# Mutating an antibody Fv against a cupin

Target, a cupin: MTDKRPRPGRPKAEPTLQIDNERVRVMLWRFSPGAETGWHRHGHDYVVVPLTTGNLMLEEPDGSSHTAELRAGASYSRLLGVEHNVVNPSEDSDFAFVEIELK

Starting Fv, with heavy (HC) and light (LC) chains each numbered sequentially: VH: EVQLVESGGGLVQPGGSLRLSCAASGFTFSKYNMSWVRQAPGKGLEWVSVINSLDKTYYADSVKGRFTISRHNSKNTLYLQMNSLRAEDTAVYYCARISEGFLVWGQGTTVTVSS VL: DIVMTQSPSFLSASVGDRVTITCRASQGISINLAWYQQKPGKAPKLLIYAASSLHSGVPSRFSGSGSGTEFTLTISSLQPEDFATYYCQQIGILPPFTFGQGTKLEIK

Co-folded model of the target and the binder:
Amino acid sequence: MTDKRPRPGRPKAEPTLQIDNERVRVMLWRFSPGAETGWHRHGHDYVVVPLTTGNLMLEEPDGSSHTAELRAGASYSRLLGVEHNVVNPSEDSDFAFVEIELK
Amino acid sequence: EVQLVESGGGLVQPGGSLRLSCAASGFTFSKYNMSWVRQAPGKGLEWVSVINSLDKTYYADSVKGRFTISRHNSKNTLYLQMNSLRAEDTAVYYCARISEGFLVWGQGTTVTVSS
Amino acid sequence: DIVMTQSPSFLSASVGDRVTITCRASQGISINLAWYQQKPGKAPKLLIYAASSLHSGVPSRFSGSGSGTEFTLTISSLQPEDFATYYCQQIGILPPFTFGQGTKLEIK
């Protein structure tokens, strides 16, 4: 089953552009409980630096979703080309991370 | 349901060439990064190559310069062109879709490089 | 390249035993680790992703833990169908997406 219907009623995550130059684009993402980024595709390799510890839910184009616990300060990187929607599944806690795209 | 079906394996002499294909179905192929992974007889899994959804390619050092990964999005097909084959390239070759943090595997196709 | 080292390489156990397999990464990988099961003549099968998240349809006797450089796969009560080879893989760091050398789990 692939389900690509719009999700009802989720709050929007708040992006704050911190750096955008020839080499990098740095975005702070803050998620209130239940908030989502919306669907997007990464055009660059990127690094994620969690600022908080908590669960993050990733929705994929095939309709599946996957939840992982990320730990504050524990950075990871991903190859460009990923398309997903990122959701804070918590009912009561904020989540935040810094996303660094490598041009 | 996600399906990945490899074909094109066979017996080939050292120095020869072979082209593997992987037919994909059950998902929007063009939106996913794709990979080849191989396993020599009695050995562990070895990553071979990745092509991302924007057609950038990456190779293991052991195959760089000899193997070429490519994709044809309108045919839902991933390819591996293998040139200058060596005995150590003998393996089962798996097509894989890169999901968030894991691989979804095909069934595998066998390549045997022998005199 | 990030080297993934599994321990032990071979494990002999009986049905009903609790089994633990360890995977060590040469560099920090946060939680970007998957565990696969492979039976002879078959493709690998996902068990666990994101270090501890159980894939849909995998029995609850399987569990994973760890972050950073040290990870474990645990089978709480070994069943006959669990005799297989197990692989960890780091995936989420830029290529190469390297595998551990495998752990062959045998009866007795």

All structures and binding effects here are model predictions, and experiments might show something different.

## 1. LC G92M

The LC G92M mutant's predicted affinity sinks below that of the parent sequence. In CDR-L3, LC Gly92 grazes target Ser77 and Arg78, and the much longer methionine only brushes Ser77. Neighboring LC Ile93 gains contact with target Ser77, so the contacts do not readily explain the decline. Glycine stays.

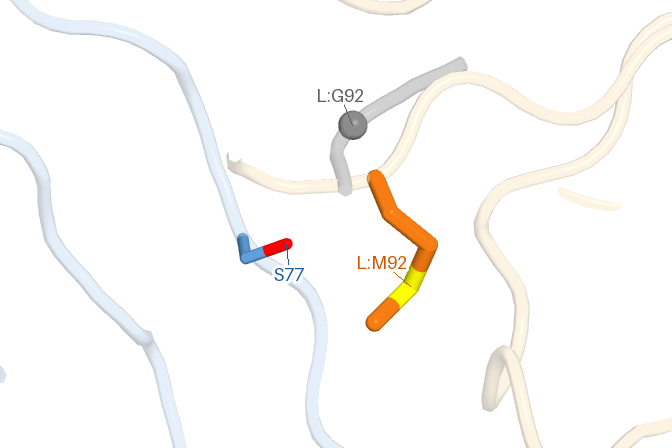
LC G92M near target Ser77, with the old binder laid onto the new pose, the old side chain gray, the new one orange and target residues blue. Here and below, any dashes link polar atoms that lie close in one sampled model; the description keeps to bonds found in a majority of the models.

## 2. LC I31K

Here's what LC I31K does in the model: it lowers affinity sharply. LC Ile31, in CDR-L1, rests against target Ala68 and Leu70, whereas the mutant cannot be placed reliably on the target. A charged lysine is probably a poor match for this nonpolar patch, and the mutation is dropped.

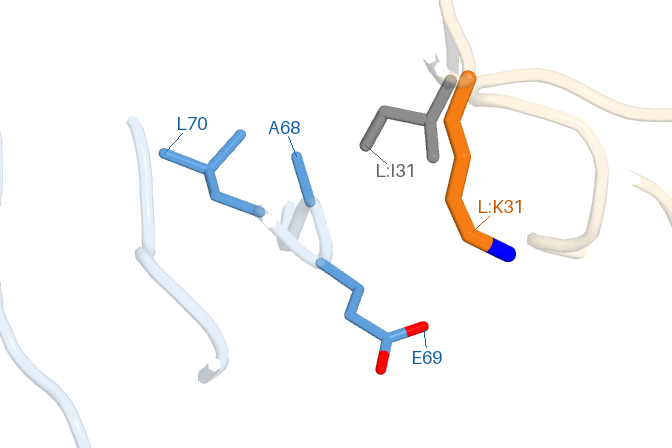
LC I31K with target Ala68, Glu69 and Leu70.

## 3. HC E100N

When HC E100N is introduced, the predicted complex is far weaker. HC Glu100, in CDR-H3, lies against target Leu58 and Glu60, forms a salt bridge with Arg78 and hydrogen-bonds to His84. The mutant has no dependable binding geometry. Short, polar asparagine may neither reach those polar partners nor offer enough surface to compensate. Glutamate stays.

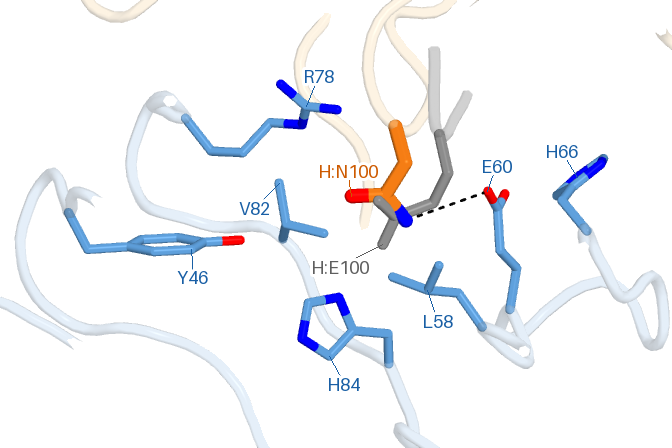
HC E100N among target residues including Leu58, Glu60, Arg78 and His84.

## 4. HC L54Y + R97H + E100F

The sequence containing HC L54Y + R97H + E100F is predicted to bind more loosely. In CDR-H2, HC Tyr54 extends leucine's contact with target Leu80 to Arg41, Gly43 and Gly81. HC Phe100 meets target Leu58, His66, Ala68 and Arg78 but gives up glutamate's side-chain bonds, and HC His97 loses arginine's salt bridge to target Asp62. The lost polar pairings may outweigh the added packing, though no single mutation can be blamed. None is kept.

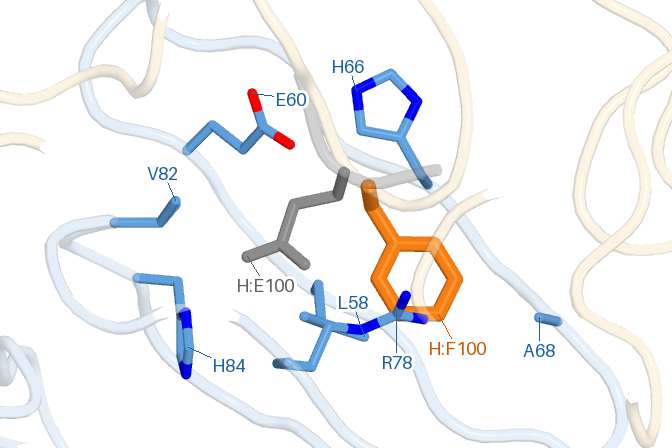
HC E100F with target residues including Leu58, His66, Ala68 and Arg78.

## 5. LC F97I

Binding is evaluated for LC F97I, which is predicted to help. Neither residue at this CDR-L3 position makes lasting contact with the target. The gains appear on the other chain, where HC Asn33 and Ser53 settle against target Gly81 and HC Leu54 reaches target Arg41. The smaller side chain may let the loops seat differently, an indirect effect. This mutant becomes the parent sequence.

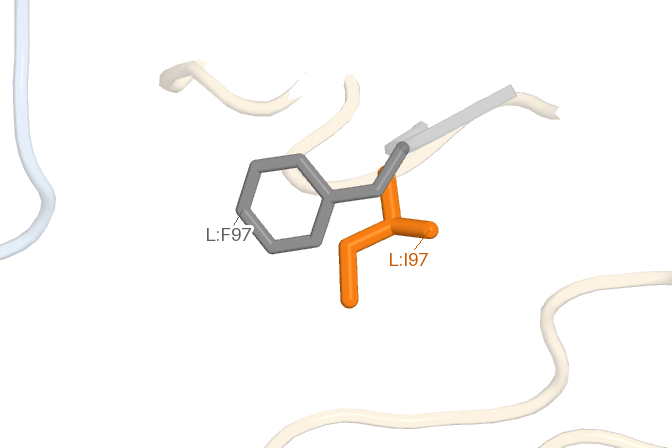
LC F97I, with no target residue close enough to be drawn.

## 6. HC E100Y

Adding HC E100Y should leave binding about the same. The tyrosine ring contacts target Leu58, His66, Ala68 and Arg78, and the backbone hydrogen bond to target Glu60 survives. Glutamate's bonds to target Arg78 and His84 disappear, so broad aromatic contact seems able to stand in for them. With no clear gain, the mutation is not adopted.

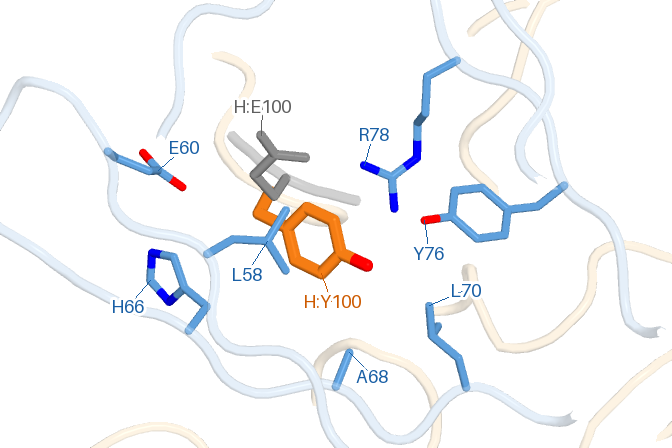
HC E100Y with target residues including Leu58, His66, Ala68 and Arg78.

## 7. HC Y32S + L54R and LC I31V

With HC Y32S + L54R and LC I31V, affinity probably falls far below that of the parent sequence. In CDR-H1, HC Tyr32 covers target Pro61 and hydrogen-bonds to Glu60 and Asp62, all of which the small serine loses. HC Arg54 still touches target Leu80 but brings positive charge close to Arg41. LC Val31 contacts target Ala68, where isoleucine now only skims Leu70 and Ser75. The lost ring and the charge repulsion are both plausible causes, and the set is discarded.

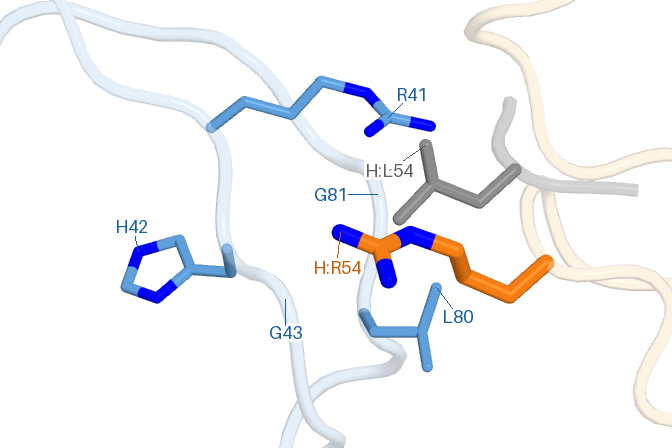
HC L54R with target residues including Arg41, Leu80 and Gly81.

## 8. HC E100I

In the model, HC E100I lowers affinity. Isoleucine sits against target Leu58, Glu60, Val82 and His84 and keeps the backbone bond to Glu60. It loses the Arg78 salt bridge and His84 hydrogen bond and, unlike tyrosine, does not lie against Arg78. Nonpolar bulk alone seems insufficient, so the parent sequence stands.

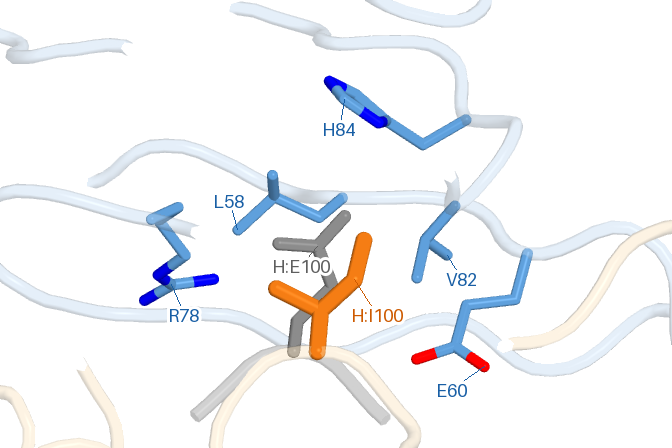
HC E100I with target Leu58, Glu60, Arg78, Val82 and His84.

## 9. HC Y58F + S99P and LC Y49Q

When HC Y58F + S99P and LC Y49Q are introduced, the modelled complex is much weaker. In the parent sequence, HC Tyr58 touches target Leu79, HC Ser99 hydrogen-bonds to target Glu60, and framework LC Tyr49 meets target His66 and the Thr67 backbone. The mutant's placement is too uncertain for contacts to be read. Proline could distort CDR-H3 and glutamine removes a ring, but the effects cannot be separated. All are dropped.

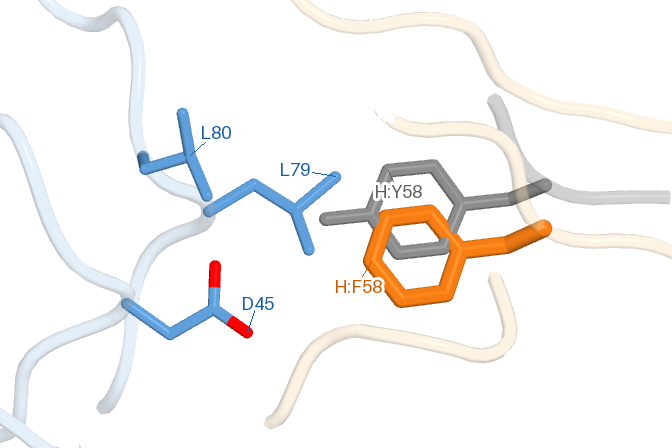
HC Y58F with target Asp45, Leu79 and Leu80.

## 10. HC G101Y

The sequence containing HC G101Y is predicted to bind far more tightly. In CDR-H3, HC Gly101 only grazes target Arg78, whereas tyrosine spreads over target Leu58, His66 and Ala68. Aromatic rings at HC position 100 reach this same patch, but here it is covered while HC Glu100 keeps its salt bridge. Filling the vacant space probably outweighs the loss of bonds from HC Arg97 and Ser99 to target Glu60. This is the new parent sequence.

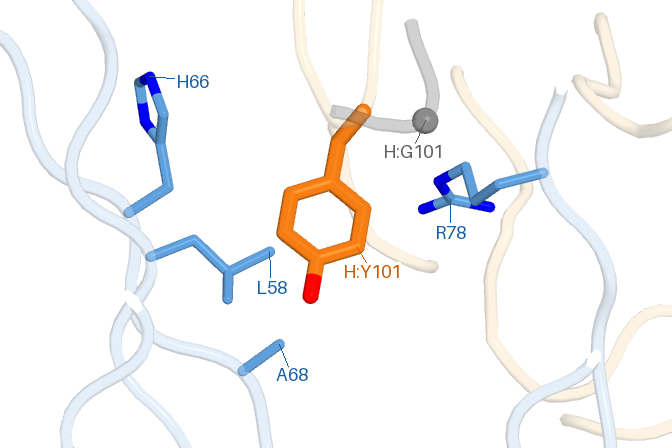
HC G101Y with target Leu58, His66, Ala68 and Arg78.

## 11. HC Y32R + Y101F and LC N32G

Binding is evaluated for HC Y32R + Y101F and LC N32G, which together are predicted to hurt badly. HC Arg32 forms a salt bridge with target Glu60 but abandons Pro61 and Asp62. HC Phe101 holds target Leu58 and Ala68 while trading His66 for Tyr76 and Arg78. LC Gly32 loses asparagine's contact with target Tyr76 and hydrogen bond to Arg78. The new salt bridge apparently cannot offset these losses, and nothing is carried forward.

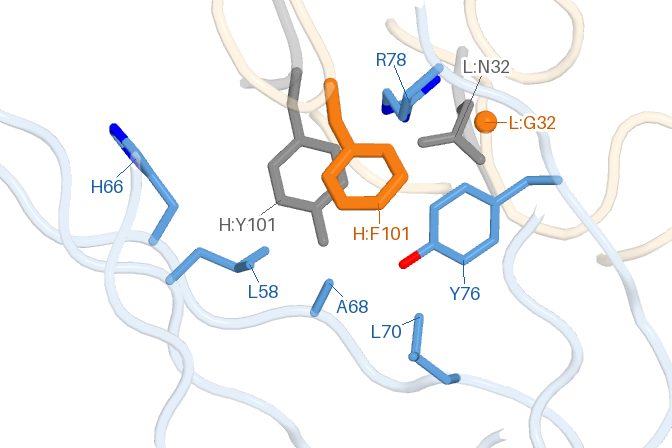
HC Y101F and LC N32G with target residues including Leu58, His66, Tyr76 and Arg78.

## 12. HC E100Y and LC S53N + I93T

Adding HC E100Y and LC S53N + I93T should make binding tighter. With HC Tyr101 covering target His66 and Ala68, HC Tyr100 now lies among target Leu58, Tyr76, Arg78, Val82 and His84 and hydrogen-bonds to Tyr76. It gives up the Arg78 salt bridge but removes a negative charge near target Glu60.

In CDR-L2, LC Asn53 hydrogen-bonds to the target Thr67 backbone, where serine makes only glancing contact. LC Thr93 sheds most of isoleucine's contact with target Asp45, Ser77 and Arg78, while HC Lys56 gains a salt bridge to Asp45. The adjacent tyrosines may complement each other, but the credit belongs to the whole set, which enters the parent sequence.

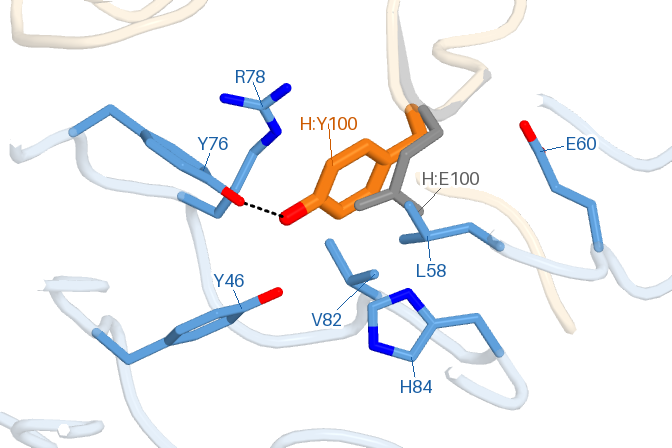
HC E100Y with target residues including Leu58, Tyr76, Arg78, Val82 and His84.

## 13. HC F102H

The HC F102H mutant's affinity probably stays level with that of the parent sequence. HC Phe102, in CDR-H3, leans on target His66, which the smaller histidine only brushes. A new hydrogen bond from LC Tyr49 to target His66 may make up the difference. Phenylalanine is retained.

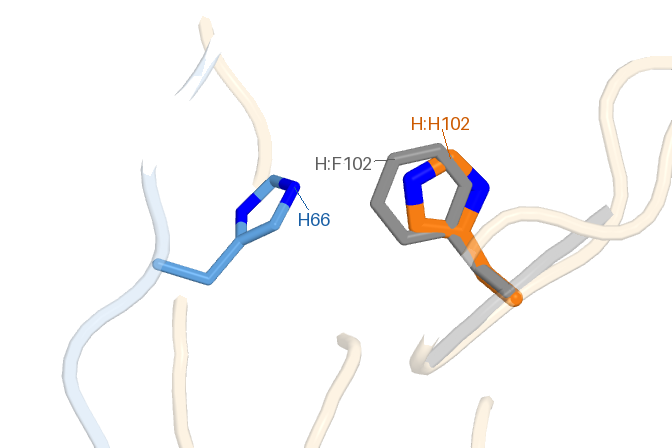
HC F102H beside target His66.

## 14. HC Y32H + N52K and LC I29V

Here's what HC Y32H + N52K and LC I29V do to predicted affinity: they cut it steeply. In the parent sequence, HC Tyr32 engages target Pro61 and Asp62, HC Asn52 adjoins target Leu80, and LC Ile29 skims target Tyr76. No trustworthy complex emerges for the mutant. Histidine may fall short of tyrosine's reach, or lysine may crowd the nonpolar Leu80. None is kept.

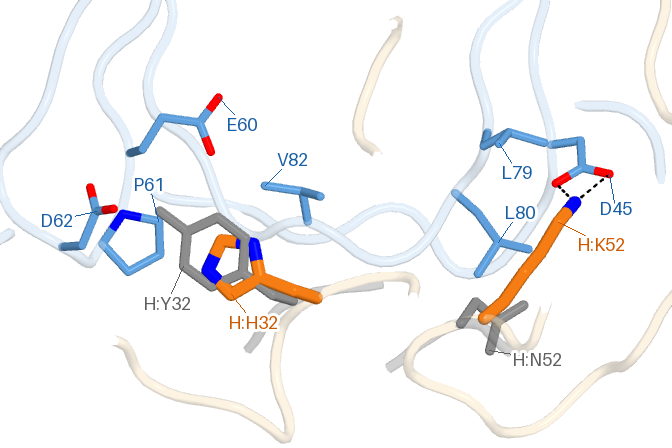
HC N52K and Y32H with target residues including Pro61, Asp62 and Leu80.

## 15. LC I29M + S30L + G92T

When LC I29M + S30L + G92T is introduced, the computed complex is weaker. LC Met29 loses a faint contact with target Tyr76, and LC Leu30 meets target Arg71 in place of serine's Ala74 and Tyr76. LC Thr92 loses the hydrogen bonds that glycine's backbone now makes to target Ser77. Together with G92M, this suggests that position 92 has little room for a side chain, though it is not isolated here. The parent sequence is unchanged.

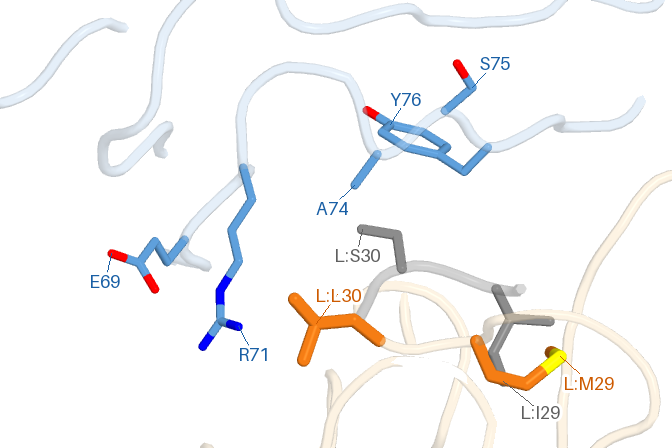
LC S30L and I29M with target residues including Arg71, Ala74 and Tyr76.

## 16. HC Y32I

The sequence containing HC Y32I is expected to bind more loosely. Isoleucine keeps contact with target Pro61 but loses tyrosine's packing and hydrogen bonds at Asp62. This loop seems to need a side chain that offers both a broad surface and a well-placed polar group. Tyrosine stays.

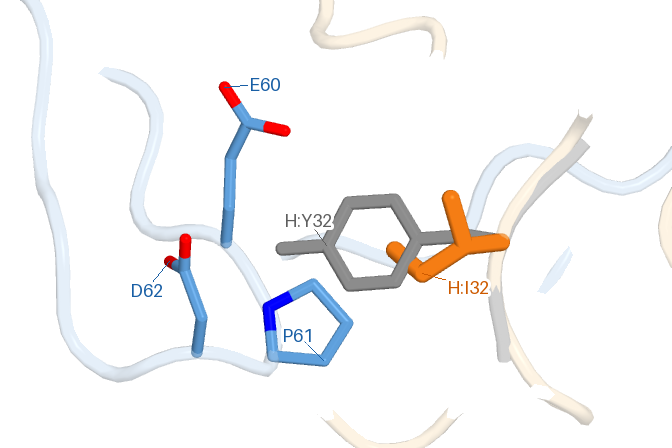
HC Y32I with target Glu60, Pro61 and Asp62.

## The resulting design

The best design is mutant 12, carrying HC E100Y + G101Y and LC S53N + I93T + F97I. Its interface is confidently modelled, and it is predicted to bind far better than the starting Fv.

Final sequence: VH: EVQLVESGGGLVQPGGSLRLSCAASGFTFSKYNMSWVRQAPGKGLEWVSVINSLDKTYYADSVKGRFTISRHNSKNTLYLQMNSLRAEDTAVYYCARISYYFLVWGQGTTVTVSS VL: DIVMTQSPSFLSASVGDRVTITCRASQGISINLAWYQQKPGKAPKLLIYAASNLHSGVPSRFSGSGSGTEFTLTISSLQPEDFATYYCQQIGTLPPITFGQGTKLEIK

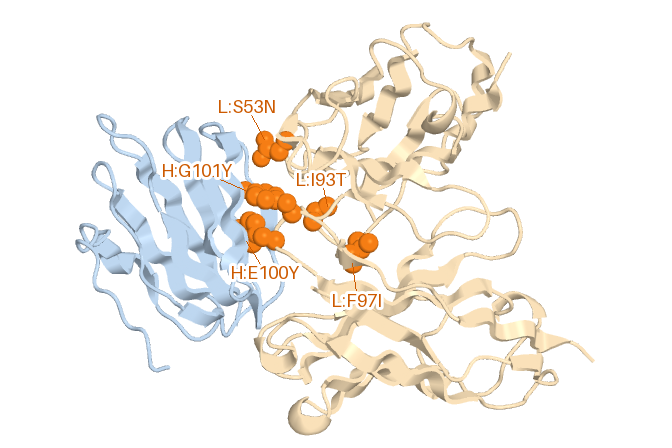
The whole final complex, with the target pale blue, the binder pale orange and side chains that differ from the start as orange spheres.

## What the predictions favor

The clearest preference is for tyrosine at HC 101, covering target Leu58, His66 and Ala68. HC 100 works with glutamate or tyrosine, probably because either can engage target Arg78. The target's Pro61–Asp62 loop favors HC Tyr32, with HC Arg97 supplying a complementary charge.

Around this core, the best model keeps nonpolar LC Ile31 against target Leu70, polar LC Asn32 at target Tyr76 and Arg78, and LC Gly92 backbone-bonded to target Ser77. CDR-H2 covers target Leu79 and Leu80 and pairs HC Lys56 with target Asp45. Isoleucine is preferred to phenylalanine at LC 97 despite making no steady target contact.

The predictions argue against lysine at LC 31, asparagine or isoleucine at HC 100, bulk at LC 92 and replacing HC Tyr32. Positive charge beside target Arg41 also looks unfavorable, although it appears only alongside other mutations.